# Fitting a minibinder to an arginine-rich face of HxlR

How do you cover a protein surface where arginines sit beside small polar side chains and hydrophobic patches? Each group pulled away from water needs a suitable new neighbor. That is the problem at this site on HxlR, an HTH-type transcriptional activator from Paenibacillus.

Target sequence: MDSTMASCGDNTALARSVLKILEGKWTFHVLAQLSKKQPLRFNELRRQLGNMNTKGLTDTLRHLEKNEIIDREVFPTVPVSVQYSLTPKGLEMLVVLAAMKQWGQKWLS

Starting minibinder, 89 residues: MEEYIKKLRELLESGDLSRNERVLEVASEGVVFFKNLRVSSENKAARDFVAADFRMLLDEYKSGADEIDLREFIGNALEAVEDLKERLQ

The structures here are computed, and every effect on binding is a prediction, not a measurement.

The binder begins with helix 3 against the target's helices, while helix 4 also reaches its strands and loops. Each trial alters the parent sequence, meaning the best design so far, and is compared with it.

## Where helices 3 and 4 meet the target

Trial 1: What does E72N do in helix 4?

Result: It ranks worse and is dropped. The binder's Glu72 forms a salt bridge with target Arg72, hydrogen bonds to Tyr84 and rests against Val82. Asparagine is shorter and neutral, so it probably cannot sustain that network, although the variant's modeled placement is too uncertain to show its contacts.

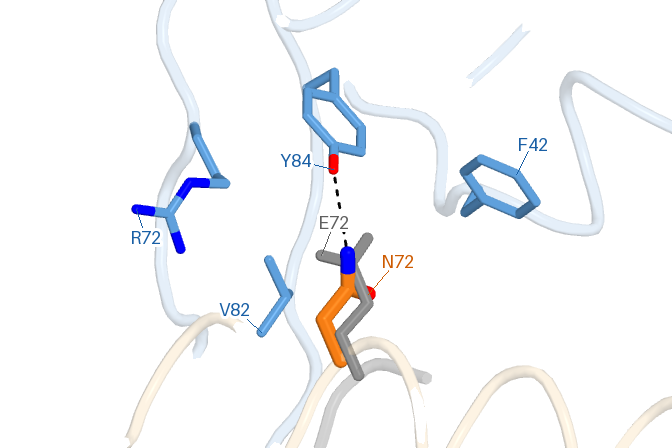
E72N, with the old side chain in gray, the new one in orange, and target Phe42, Arg72, Val82 and Tyr84 in blue. The close-ups each come from a single predicted structure, whose polar contacts are dashed; a bond that most other predictions lack is treated as absent in the text.

Trial 2: How does M56F/R71M fare?

Result: The pair brings a predicted gain and enters the parent sequence. On helix 3, Phe56 lies against target Thr54, Lys55 and Thr58, as methionine does. On helix 4, Met71 takes over arginine's contact with target Val80. A rigid ring may fit better, and removing a positive charge may suit this basic surface, but neither substitution is tested alone.

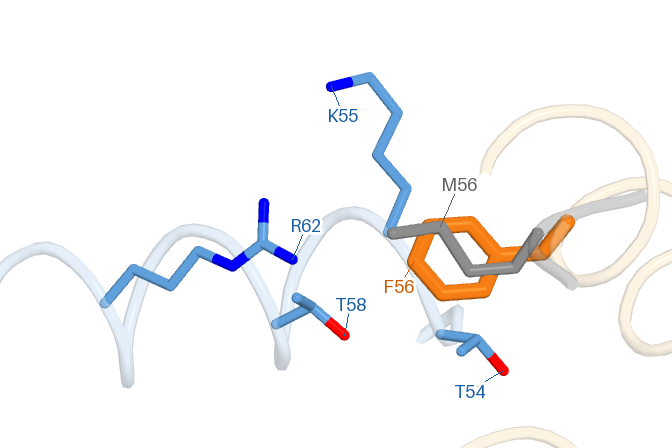
M56F beside target Thr54, Lys55, Thr58 and Arg62.

Trial 3: What about glutamines in helix 4, M71Q/E79Q?

Result: By the model, this design is less likely to bind, so the parent sequence stays. Gln71 still meets target Val80. Gln79 remains against target Asn43 but loses glutamate's hydrogen bond to it, along with the salt bridges to Arg41 and Arg47. The missing charge is a plausible cause, though greater polarity at position 71 could contribute.

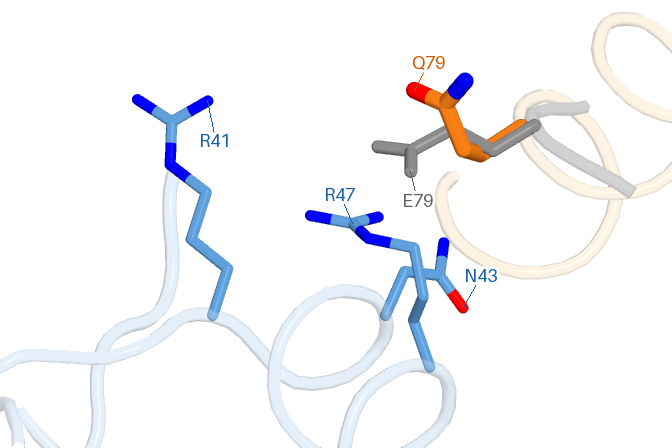
E79Q with target Arg41, Asn43 and Arg47.

## Around the target's Arg46

Trial 4: Does A80V in helix 4 make a difference?

Result: It ranks better and is carried forward. The binder's Ala80 only grazes target Arg46, and valine brushes both Arg46 and Asn43. The larger side chain may fill a little space at the rim, but such light contacts do not fully explain the gain.

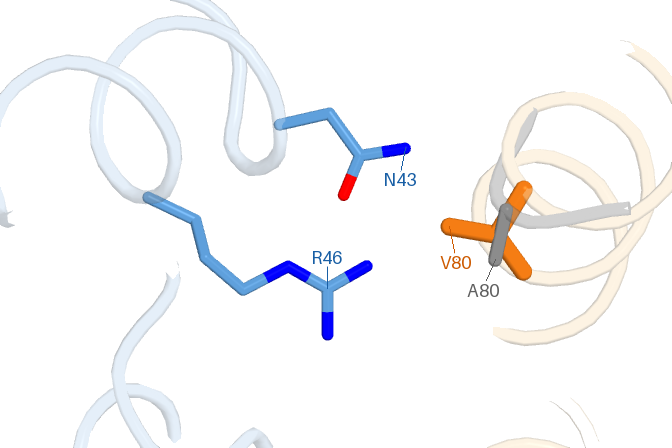
A80V near target Asn43 and Arg46.

Trial 5: What follows from F49L in helix 3?

Result: The substitution is predicted to be advantageous and joins the parent sequence. Phe49 leans on target Arg46 and Asn51, whereas Leu49 keeps only Arg46. Leucine may sit more comfortably along the arginine's hydrocarbon stem, so touching more residues need not mean a better fit.

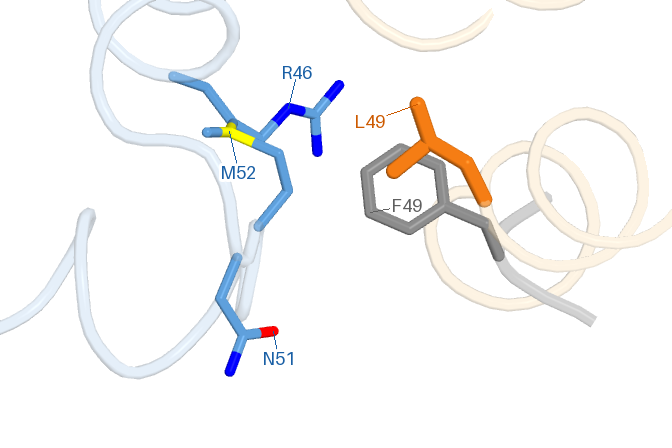
F49L with target Arg46, Asn51 and Met52.

## Helix 1 and the flanks of the site

Trial 6: How does the design respond to E42K/D83E?

Result: It ranks about the same, and the pair is not kept. Binder position 42, in helix 3, has no lasting target contact with either side chain. In helix 4, Asp83 pairs with target Arg47 in the starting design but no longer does so steadily. The longer Glu83 restores that salt bridge, without evident benefit.

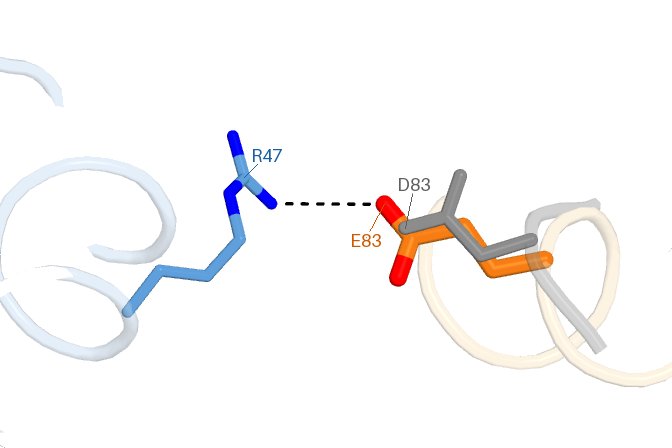
D83E and target Arg47.

Trial 7: What happens with S63E in helix 3?

Result: The substitution is predicted to be tolerated, with no gain to carry forward. Neither serine nor glutamate engages the target consistently. Extra negative charge alone seems to offer little here, even against a surface rich in arginine.

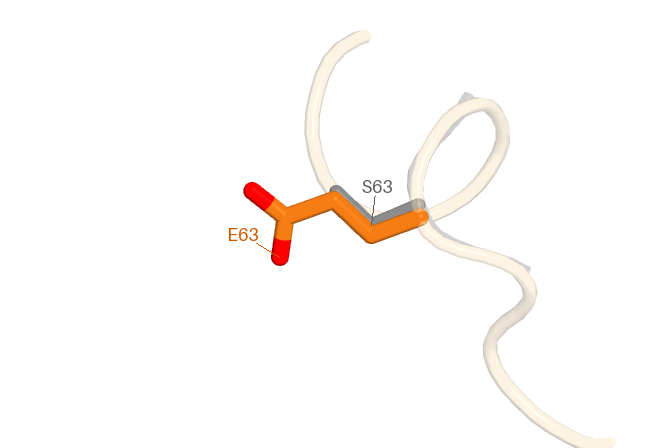
A close-up of S63E on the binder.

Trial 8: And K7A/A45E?

Result: The prediction hardly moves, and the parent sequence stands. Removing a lysine from helix 1 and adding a glutamate to helix 3 makes the binder more negative, but neither position holds a target contact before or after.

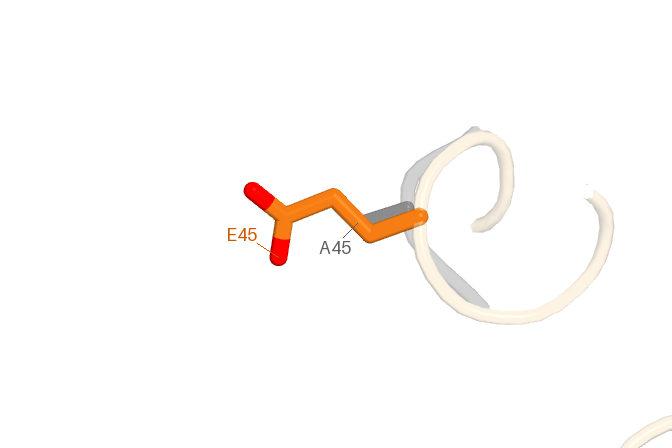
A close-up of A45E on the binder.

Trial 9: What does D83E do alone?

Result: It ranks level with the parent sequence, which keeps Asp83. Glutamate again makes the salt bridge to target Arg47 that aspartate lacks here. At the rim, the attraction may only just repay the cost of displacing water and restraining flexible side chains.

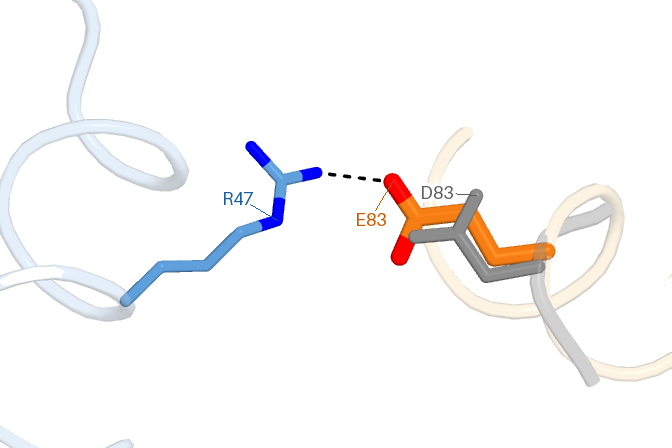
The binder's D83E substitution beside target Arg47.

Trial 10: How does K7A/E42K compare?

Result: By the model, binding is about equally likely, and neither substitution is retained. In effect a lysine moves from helix 1 to helix 3, between positions that make no stable contact with HxlR in either design.

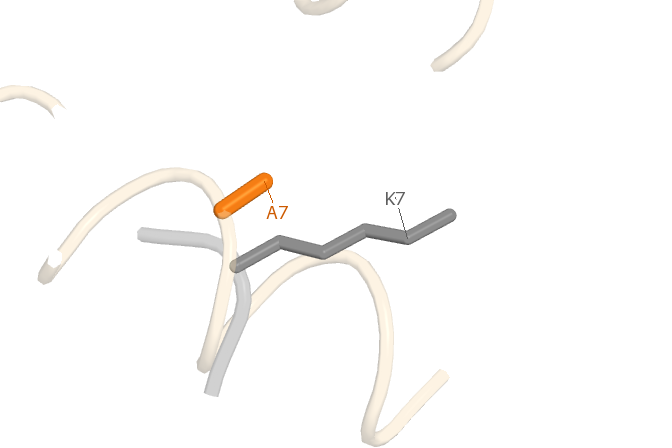
A close-up of K7A on the binder.

Trial 11: Does K6R in helix 1 matter?

Result: There is no clear predicted gain or loss, so Lys6 stays. Arginine preserves the positive charge and, like lysine, finds no regular partner on the target.

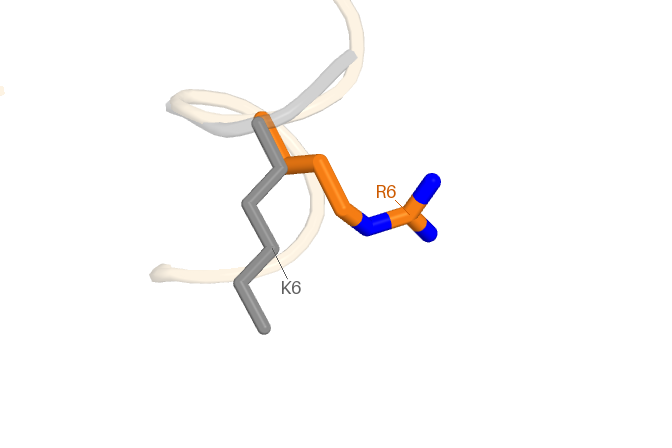
A close-up of K6R on the binder.

## Along the binding face of helix 4

Trial 12: What comes of E72H/F73V?

Result: The pair is predicted to be damaging and is set aside. His72 touches target Phe42 and Val82 but lacks glutamate's salt bridge to target Arg72 and its hydrogen bond and packing with Tyr84. Shrinking the binder's Phe73 to valine also removes a contact with target Thr58. Either loss could matter.

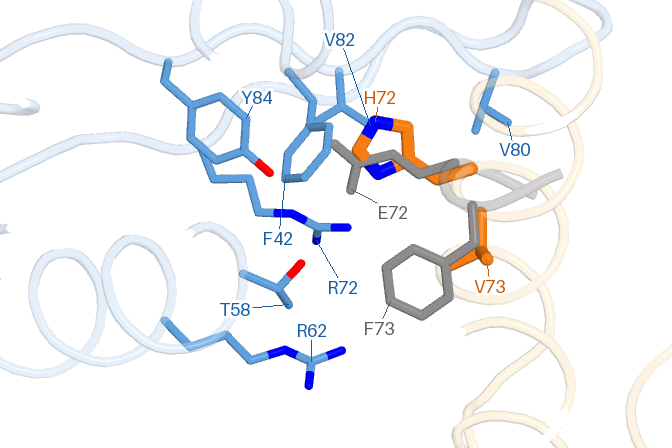
E72H/F73V among target Phe42, Thr58, Arg62, Arg72, Val80, Val82 and Tyr84.

Trial 13: Where does E42K/E72W land?

Result: It ranks far worse and is discarded. Trp72 lies against target Phe42, Val82 and Tyr84, but glutamate's salt bridge and hydrogen bond are gone, and the binder's Asn76 loses its packing against target Asn43. Binder position 42 still has no steady partner, and E42K appears harmless in trials 6 and 10, so tryptophan is the likely cause. Its bulk seems a poor replacement for a well-placed carboxylate.

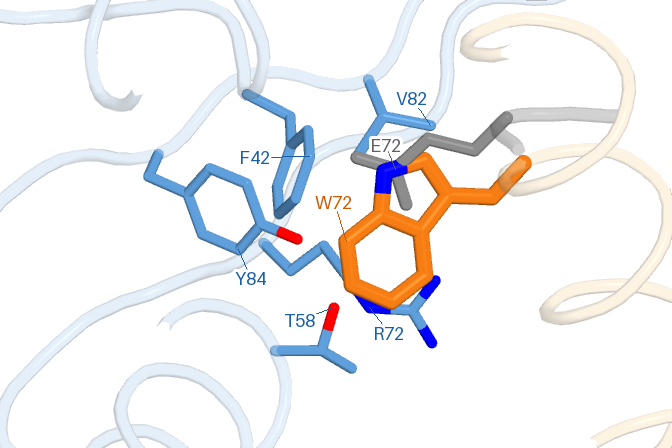
E72W with target Phe42, Thr58, Arg72, Val82 and Tyr84.

Trial 14: What is the effect of E79W/V80E?

Result: A predicted loss leaves the parent sequence in place. Trp79 rests on target Asn43 and Arg47, giving up glutamate's salt bridge to Arg41 and hydrogen bond to Asn43. Glu80 replaces valine's glancing contacts with a hydrogen bond to target Asn43 and salt bridges to Arg46 and Arg47. Meanwhile, binder Asn76 loses its backbone hydrogen bond with target Asn43, and binder Arg87 comes near the similarly charged target Arg47. Together these costs appear to outweigh the new bonds.

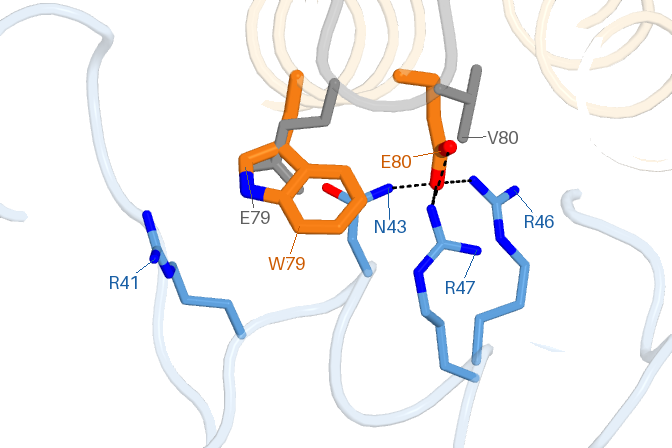
E79W/V80E with target Arg41, Asn43, Arg46 and Arg47.

Trial 15: How about I68S/E79W?

Result: The predicted loss is large, and the pair is rejected. Ser68 trades isoleucine's hydrophobic contact with target Val74 for hydrogen bonding to target Arg72, partly through backbone. Trp79 makes the same exchange as in trial 14. Binder Asn76 gains a different hydrogen bond to target Asn43 but loses its backbone bond and packing there. Disturbing both ends of this stretch of helix may explain the size of the drop.

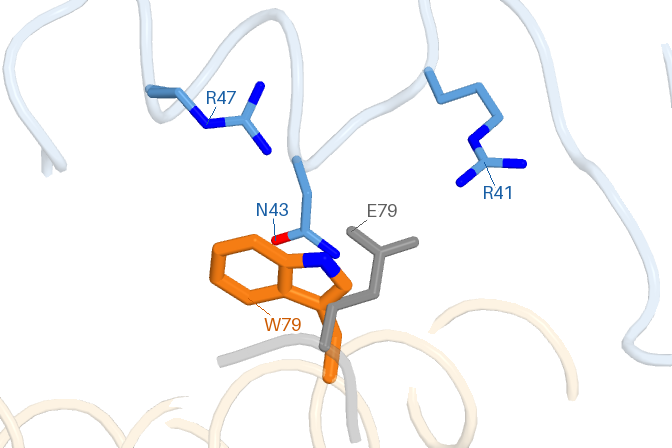
E79W beside target Arg41, Asn43 and Arg47.

Trial 16: What does E60D/F73Y bring?

Result: It ranks worse and is not adopted. Tyr73 keeps phenylalanine's contact with target Thr58 and adds a hydrogen bond to Arg62. In helix 3, Glu60 no longer holds its starting salt bridge to target Arg62, and Asp60 finds no lasting partner either. The contacts leave this loss unexplained.

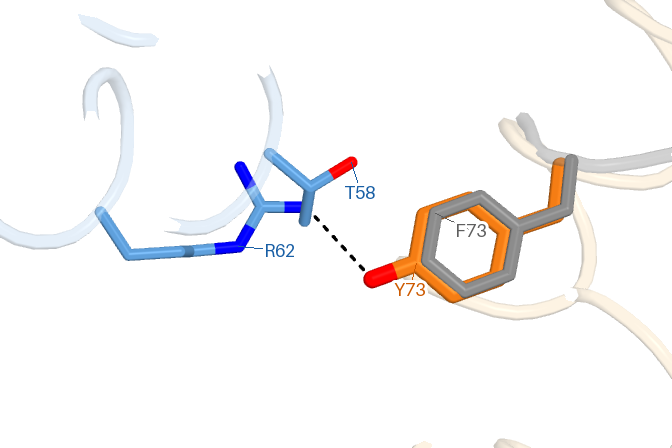
F73Y with target Thr58 and Arg62.

## The interface as a whole

The best design comes from trial 5. It carries F49L/M56F/R71M/A80V, ranks far better than the start and has a confidently modeled interface.

Final sequence: MEEYIKKLRELLESGDLSRNERVLEVASEGVVFFKNLRVSSENKAARDLVAADFRFLLDEYKSGADEIDLMEFIGNALEVVEDLKERLQ

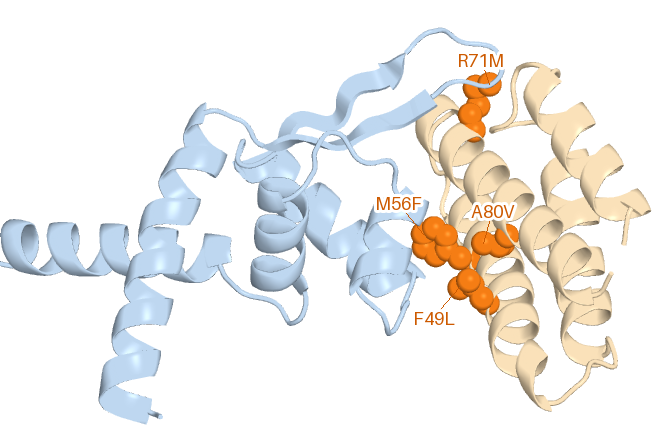
The final complex, with the target in pale blue, the binder in pale orange and side chains that differ from the start as orange spheres.

The predictions favor precisely placed acids. The clearest case is binder Glu72, facing target Arg72 and Tyr84. Glu79, facing target Arg41 and Asn43, also looks worth keeping, though it is only replaced alongside other substitutions. Other polar anchors persist untested: binder Asp53 with target Arg46 and Thr54, Asp69 with target Arg62 and Arg72, and Asn76 with target Phe42 and Asn43.

Around these, the favored design is hydrophobic. Its aromatic Phe56 and Phe73 cover the area around target Thr58, Ile68 meets target Val74, and Leu12 and Met71 meet the target loop at Pro79 and Val80. Modest aliphatic side chains at binder positions 49 and 80 suit the neighborhood of target Arg46.

The predictions argue against neutral amides or aromatic rings in place of the binder's Glu72 and Glu79, and they give no reward for rearranging charge away from the interface. An added salt bridge or hydrogen bond is not enough in itself, so weigh each against what it displaces.